A phenylalanine on a strand near the N-terminus marks the binding site on this Oceanospirillales aspartate/glutamate leucyltransferase: in the starting model, an 80-residue minibinder gathers several side chains around its ring. All structures and binding effects described here are predicted by computer rather than measured in a laboratory.

Target sequence: MHSRTFRLFQPTDTHSCSYLNDRDARSTYVDPGEELDQQSLTLLSLNGFRRSGRLLYRPDCPGCSACQSVRLRLSDFKASRNQRRILRRNQDLRLSVAKPMQAEAGCYALFERYINTRHADGDMYPASREQFADFLLSDFGTSRFLLAHRDGELVACMVFDLLLDGVSSVYCFYAPEEEKRSLGTFMILCLNQLAQGLLLPYNYLGYYVEGSRKMDYKANFSPLEAWNGHYWQPLTE

Starting binder: MKEEKYFSKEQRKKFDSGEIPYLQKLPLELFNLMKSKGRKKRYQWMINALEGNKKFFSEEEYEEFKKERKEILEELYLKN

Predicted structure:
């Protein structure tokens, strides 16, 4: 029916890849001055873009195509035996949805513990309120926080965008001392249930990088589709 | 906004002047779903499905969410 033209910025300079050693990385960005909304984010996600705060980008690495945007096709998704076990293990958790500013105070404390405990070697360490606000509170009116509480205590948060054709998993953080709960997988499963209840066909899971152990958990969800630069195609097992 | 975190002032100036312009027209694959016959039936089906998500909200929050969702779905499936 219609198309939309976006101003894209293609930097000439590269930086070190966060996923694969000794690789140069570069991204194409949507102009941060663009006025974006739910429809715009949906179109960008359909074309392999991902959101970080108010920044929309996709891979543009010279000589490397290892990063693949992936989405889960929810119409054919069925939880595996292990995933059902994870759901049962977390039956004591109460799920709720909040807008970003409603959840800010409780979520920052959890975010800080998660980053500083689990990801001290990552790009977001050390956690700060400014980083949290820029990364997770800044949105285009599309973002929601899926929260999991145990007896009123926040133990997990999945930040997602509600799109016209799905949900987009932006970032998940959780109580690092609860490792036996598999909260990362649990929150994706809960988000899938929310999206399926809305009759939405996709959960956009961000990047999958073959050869990166940080991304292995995404391969446990099926059926996945990957963006190849032109269209979505099955990610064969 | 923390633009300088992602763009230098020099890069912004070059971008605004058109010195490094890049425009991309994105395809509207989403509209293939919206072109099908039965758009009113799908609208009603998606409205009815909202009941299944009630558990994620208080009663007042659910009514607000339902109102917001209805407006989006009307624009998407009914108004064109």
């Amino acid at each position: 029916m219609h198309s939309r033209t976006f101003r894209l910025f293609q930097p000439t300079d590269t930086h070190s890849c966060s996923y694969l050693n000794d690789r140069d990385a570069r991204s194409t960005y949507v102009d941060p001055g663009e006025e974006l909304d739910q429809q715009s984010l949906t179109l960008l996600s359909l074309n392999g873009f991902r959101r970080s705060g108010r920044l929309l980008y996709r891979p543009d690495c010279p000589g490397c195509s290892a990063c693949q945007s992936v989405r889960l096709r929810l119409s054919d998704f069925k939880a595996s035996r292990n995933q059902r076990r994870i759901l049962r293990r977390n039956q004591d958790l109460r799920l709720s949805v909040a807008k970003p500013m409603q959840a800010e105070a409780g979520c920052y404390a959890l975010f800080e513990r998660y980053i500083n405990t689990r990801h001290a070697d990552g790009d977001m360490y050390p956690a700060s309120r400014e980083q949290f606000a820029d990364f997770l509170l800044s949105d285009f009116g599309t973002s929601r926080f899926l929260l999991a509480h145990r007896d009123g205590e926040l133990v997990a948060c999945m930040v997602f965008d509600l799109l016209l054709d799905g949900v987009s998993s932006v970032y998940c953080f959780y109580a690092p001392e609860e490792e036996k709960r598999s909260l990362g997988t649990f929150m994706i499963l809960c988000l899938n249930q929310l999206a399926q209840g809305l009759l939405l066909p996709y959960n956009y899971l961000g990047y999958y990088v073959e050869g990166s152990r940080k991304m292995d958990y995404k391969a446990n969800f099926s059926p996945l589709e990957a963006w190849n630069g032109h269209y979505w195609q099955p990610l064969t097992e | 906004m923390k633009e300088e975190k992602y763009f230098s002032k020099e890069q912004r100036k070059k971008f605004d002047s058109g010195e490094i312009p890049y425009l991309q027209k994105l395809p509207l694959e989403l509209f293939n779903l919206m072109k099908s016959k039965g758009r009113k039936k799908r609208y009603q089906w998606m409205i009815n499905a909202l009941e299944g998500n009630k558990k994620f909200f208080s009663e007042e929050e659910y009514e607000e969410f339902k109102k917001e969702r209805k407006e989006i779905l009307e624009e998407l499936y009914l108004k064109n």

That ring is the target's Phe9, met by binder Phe7, Gln11, Phe15 and Ile20. Nearby, binder residues 22 to 26 form a strand that pairs with target Arg4, Phe6 and Leu8. The binder's third and fourth helices cover a hydrophobic patch that includes target Val97, Leu198 and Leu199.

## Step 1: Leu23Arg/Gln24Phe

The predicted effect of Leu23Arg/Gln24Phe is strongly negative. On the binder's strand, Leu23 lies against target Thr5 and Arg7, while Gln24 hydrogen-bonds to target Arg58. The variant has no reliable pose. An arginine may be repelled by Arg7, and a phenylalanine side chain cannot supply that hydrogen bond.

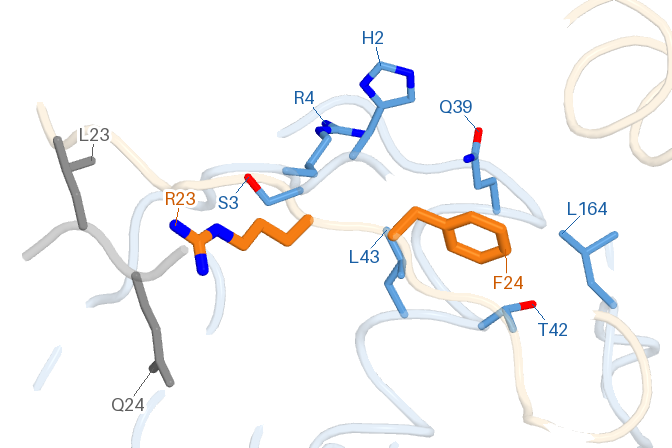
Leu23Arg/Gln24Phe laid onto the earlier pose near target Ser3, Arg4 and Leu43, with old side chains gray, new ones orange and target residues blue. The close-ups each come from a single predicted structure, whose polar contacts are dashed; the text goes by what most predictions agree on, which may be fewer bonds.

## Step 2: Phe31Asp/Phe57Val

Phe31Asp/Phe57Val is expected to hurt badly. Binder Phe31, in the second helix, only grazes target His2 and Gln39, while Phe57, in a binder loop, rests on target Val97. Without these rings the binder cannot be placed with confidence, perhaps because too much hydrophobic surface is gone.

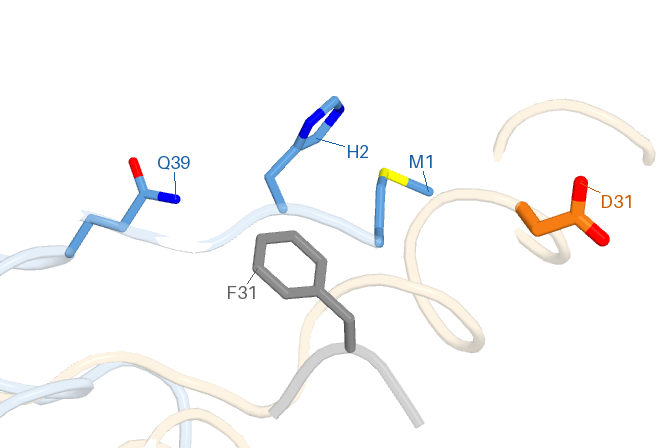
Phe31Asp overlaid on the earlier pose, with target Met1, His2 and Gln39.

## Step 3: Arg12Phe/Asp16Val

Predicted binding is sharply reduced by Arg12Phe/Asp16Val. In the binder's first helix, Arg12 forms a salt bridge with target Asp31, and Asp16 brushes target Arg7. Hydrophobic side chains complement neither charge, which may be why no convincing pose emerges.

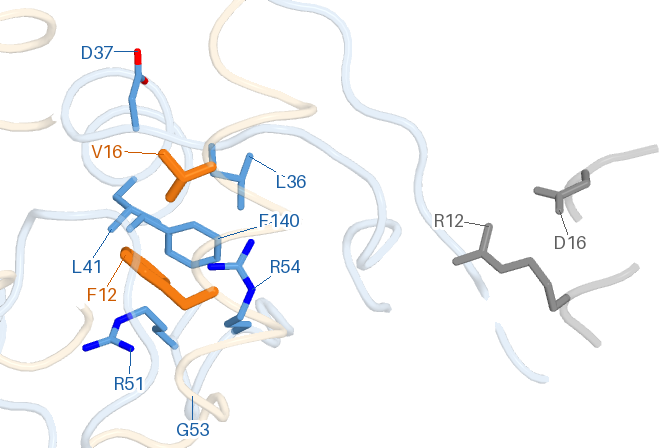
Arg12Phe/Asp16Val overlaid on the earlier pose, with target Asp37, Arg51 and Arg54.

## Step 4: Lys25His/Phe57Val

Lys25His/Phe57Val has a large negative predicted effect. It replaces the binder's strand lysine, which touches target Ser3, and again removes the ring from target Val97. The pose becomes uncertain. Phe57Val is shared with step 2, making it a suspect, though it is not tested alone.

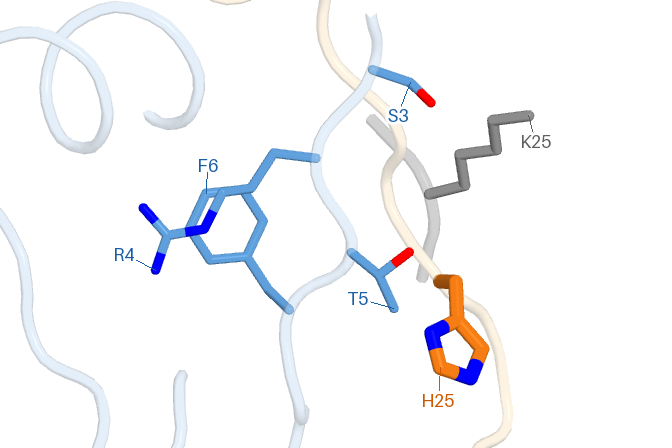
Lys25His overlaid on the earlier pose, with target Ser3 through Phe6.

## Step 5: Tyr6Phe/Gln11Met

With Tyr6Phe/Gln11Met, predicted binding is greatly reduced. The binder's loop residue Tyr6 leans on target Leu55, and its helical Gln11 on target Phe9. Both replacements look compatible with such packing, so the contacts do not explain why the variant lacks a dependable pose.

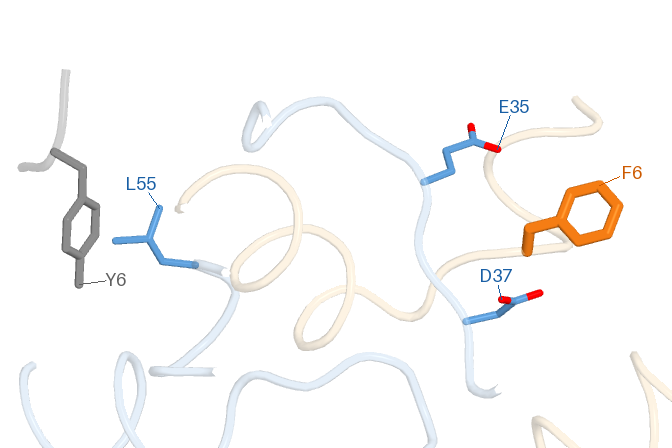
Tyr6Phe overlaid on the earlier pose, with target Glu35, Asp37 and Leu55.

## Step 6: Arg12Lys/Lys55Val

Arg12Lys/Lys55Val is expected to hurt considerably. Binder Arg12 pairs with target Asp31, while Lys55, in the binder's third helix, skims target Leu95 and Gln193. The variant finds no clear placement. Lysine may not reproduce arginine's geometry, or valine may weaken the helix. The start remains the running best.

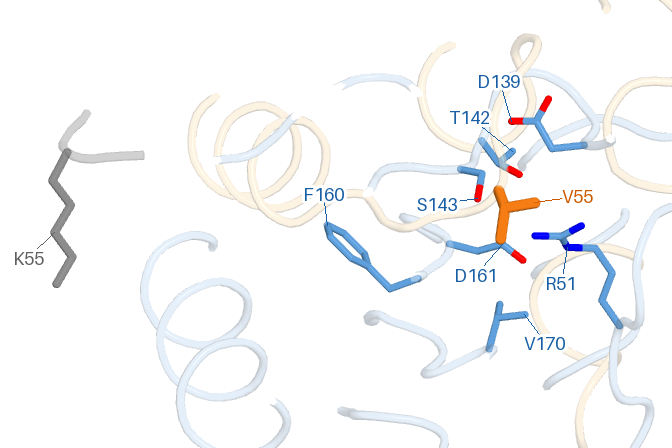
Lys55Val overlaid on the earlier pose, with target Asp139, Thr142 and Phe160.

## Step 7: Lys25Glu/Trp45Lys

Predicted binding is improved by Lys25Glu/Trp45Lys. On the binder's strand, Glu25 gives up lysine's contact with target Ser3 and has no steady partner. In its third helix, Lys45 settles against target Leu199, which tryptophan hardly reached. Lysine's flexible hydrocarbon stem may fit more easily, but either replacement could be responsible. Both are carried forward.

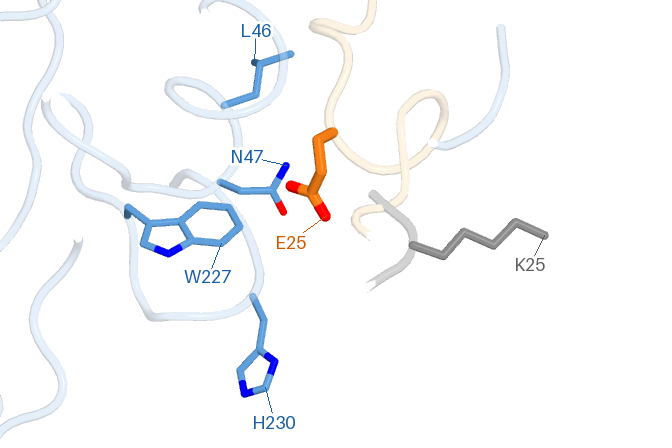
Lys25Glu with the old binder overlaid on the new pose, showing target Leu46, Asn47 and Trp227.

## Step 8: Asp16Ser/Ile20Val

Asp16Ser/Ile20Val leaves predicted binding essentially unchanged. In the running best, Asp16 brushes target Arg7 and the loop residue Ile20 no longer has a steady contact. Binder Ser16 and Val20 make backbone hydrogen bonds to target Leu8 and Arg4 respectively, and Val20 meets target Phe6, Leu43 and Asn47. These resemble contacts the binder's strand made at the start, suggesting an exchange of roles. Neither replacement is kept.

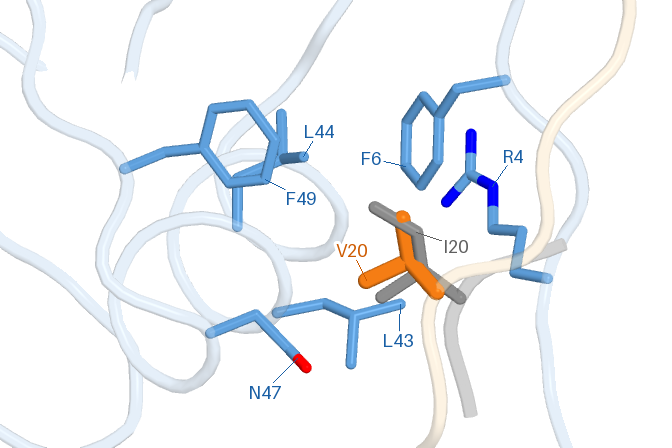
Ile20Val with target Arg4, Phe6, Leu43 and Asn47.

## Step 9: Glu29Arg/Phe57Ile

The predicted effect of Glu29Arg/Phe57Ile is negative. In the binder's second helix, Arg29 reaches target Met1 where glutamate had no partner, but binder Ile57 loses target Val97. The pose shifts, and binder Lys45, Met46 and Ala49 all leave target Leu199. New contacts elsewhere apparently fail to compensate.

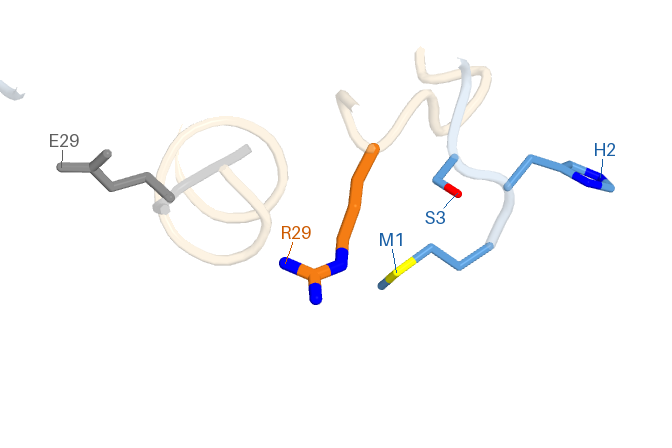
Glu29Arg with the old binder overlaid on the new pose, showing target Met1, His2 and Ser3.

## Step 10: Gly18Met/Ala49Gln

Gly18Met/Ala49Gln is expected to hurt severely. Binder Gly18 sits in a loop with no lasting target contact, while Ala49, in the third helix, lies against target Leu199. No trustworthy pose results. The loop may need glycine's flexibility, or glutamine may be too large for alanine's place.

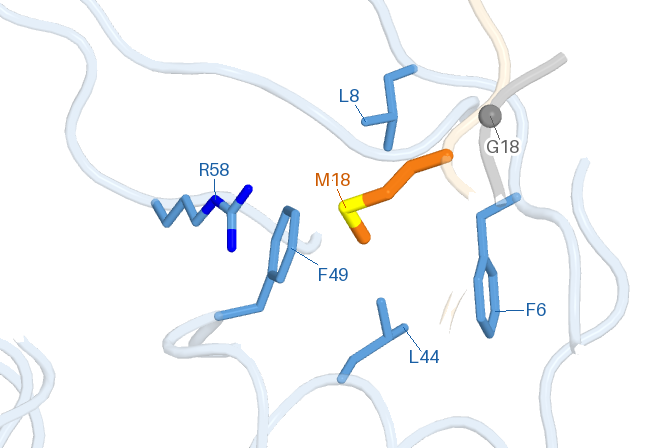
Gly18Met with target Phe6, Leu8 and Arg58.

## Step 11: Arg42Gly/Glu64Arg

Predicted binding is much reduced with Arg42Gly/Glu64Arg. Binder Arg42 hydrogen-bonds to the backbone of target Leu199, and binder Glu64 forms a salt bridge with target Lys99. Glycine removes the first side chain and may loosen the third helix, while arginine on the fourth would face a like charge. Either could account for the unresolved pose.

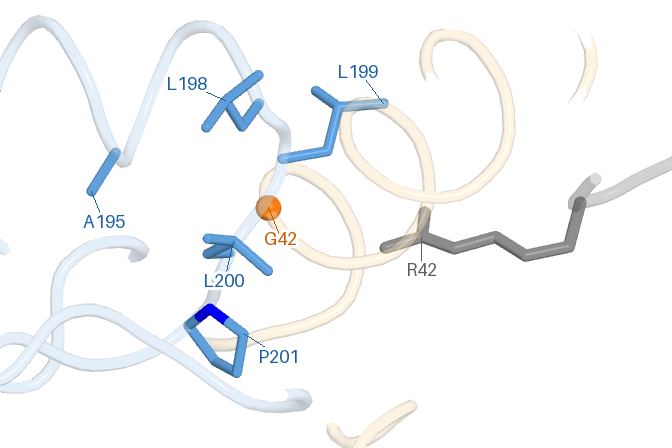
Arg42Gly overlaid on the earlier pose, with target Leu198, Leu199 and Leu200.

## Step 12: Phe7Met/Ile20Gly

Phe7Met/Ile20Gly is expected to help. Both lie in binder loops: Met7 keeps phenylalanine's contacts with target Phe9 and Pro32, and Gly20, like isoleucine, has no steady partner. Nearby, binder Pro21 now touches target Thr12, and binder Tyr22 makes a backbone hydrogen bond with target Gln10. Glycine may permit this rearrangement, although its effect is not isolated. Despite bringing binder Asp16 close to the like-charged target Asp31, this variant becomes the running best.

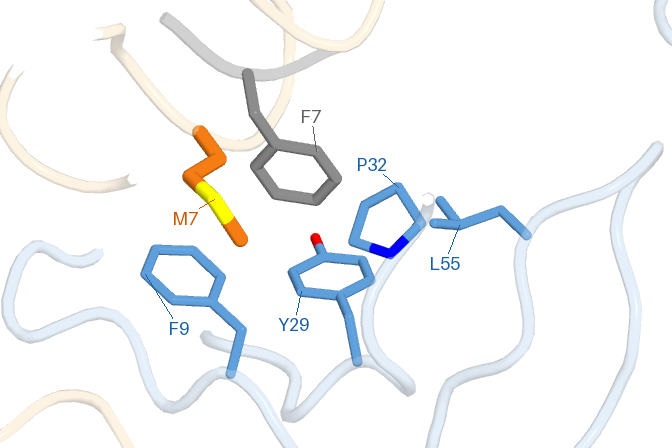
Phe7Met with target Phe9, Tyr29, Pro32 and Leu55.

## Step 13: Met7Phe/Met46Arg

For Met7Phe/Met46Arg, the predicted effect is strongly negative. The restored binder Phe7 keeps target Phe9 and Pro32 and adds Tyr29 and Leu55. Binder Arg46, in the third helix, retains methionine's packing against target Leu199 and hydrogen-bonds to its backbone. However, the pose shifts, and binder Met1 and Tyr6 lose target Pro32 and Tyr29 respectively. The local gains do not explain the result, though a charge among leucines may be costly.

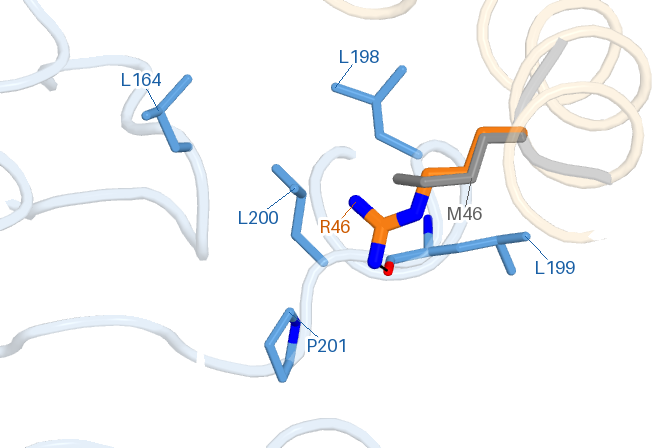
Met46Arg with target Leu164, Leu198 and Leu199.

## Step 14: Glu25Asp/Leu28Phe

Glu25Asp/Leu28Phe reduces predicted binding. In the running best, the loop residue Leu28 makes a backbone hydrogen bond with target Arg4 and nestles among target Phe6, Leu43 and Asn47. Phe28 holds none of these contacts in the shifted pose, while binder Asp25 takes over the Arg4 bond in place of glutamate's contact with target Thr5. The ring may be too bulky for leucine's niche.

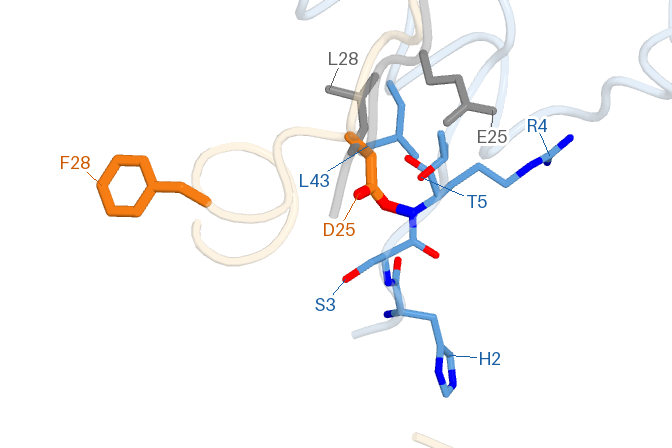
Glu25Asp/Leu28Phe with the old binder overlaid on the new pose, showing target Arg4, Thr5 and Leu43.

## Step 15: Pro21Phe/Asn53Val

The predicted effect of Pro21Phe/Asn53Val is positive. Where the binder's loop proline touched target Thr12, Phe21 spreads across target Arg7, Leu8, Phe9 and Asp31. In the binder's third helix, Val53 keeps asparagine's contacts with target Gly197 and Leu198 and adds Leu194. The pose shifts, pairing binder Tyr22 with target Leu8 again. Both replacements plausibly cover more hydrophobic surface, and both are kept.

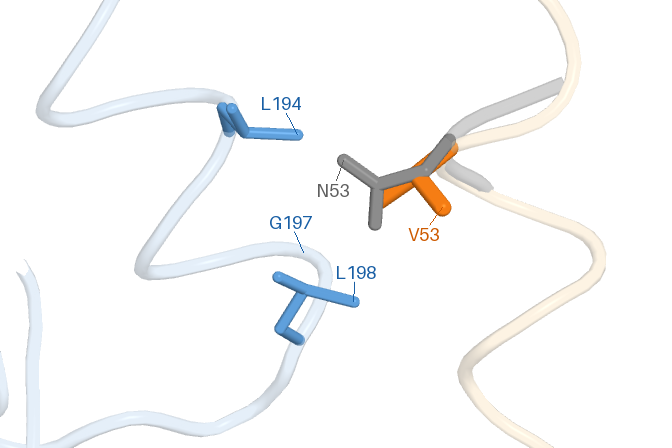
Asn53Val with target Leu194, Gly197 and Leu198.

## What this target wants

The best design overall comes from step 15 and carries Phe7Met/Ile20Gly/Pro21Phe/Lys25Glu/Trp45Lys/Asn53Val. Its interface is modelled with confidence, and its predicted binding is greatly improved over the start.

Final binder: MKEEKYMSKEQRKKFDSGEGFYLQELPLELFNLMKSKGRKKRYQKMINALEGVKKFFSEEEYEEFKKERKEILEELYLKN

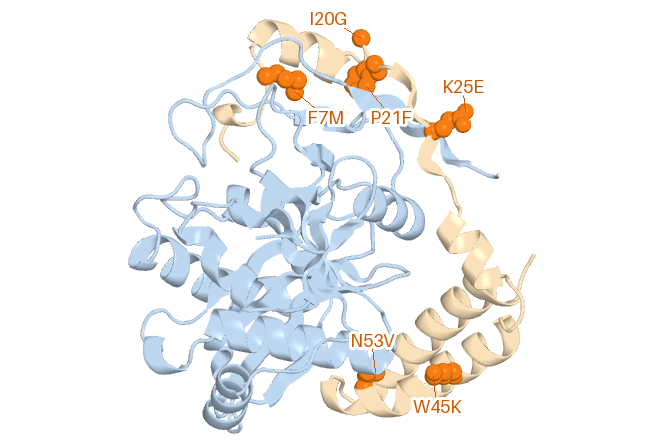
The final complex, with the target pale blue, the binder pale orange and side chains that differ from the start as orange spheres.

The predictions favor a binder strand whose positions 22, 24 and 26 pair with the backbone of target Leu8, Phe6 and Arg4, with leucines at 26 and 28 against target Leu43. Around target Phe9 they favor hydrophobic side chains, here binder Met7, Phe15 and Phe21, with glycines at 18 and 20 in the loop.

On the leucine-rich patch, the preferred design offers compact side chains at 49 and 53, flexible ones at 45 and 46, and aromatic rings at 56 and 57 against target Val97. At the rim, binder Glu64 and Glu68 complement target Lys99, with Glu68 also reaching target Arg144.

Because the replacements come in pairs, warnings about single positions are inferences. Still, the predictions disfavor variants that shrink binder Phe57, enlarge Leu28 or Ala49, or put arginine at 23, 46 or 64. They also disfavor both variants that replace binder Arg12, although its salt bridge is absent from the final model. Above all, they favor keeping the strand pairing and the hydrophobic patch engaged together, since an added contact alone does not ensure better predicted binding.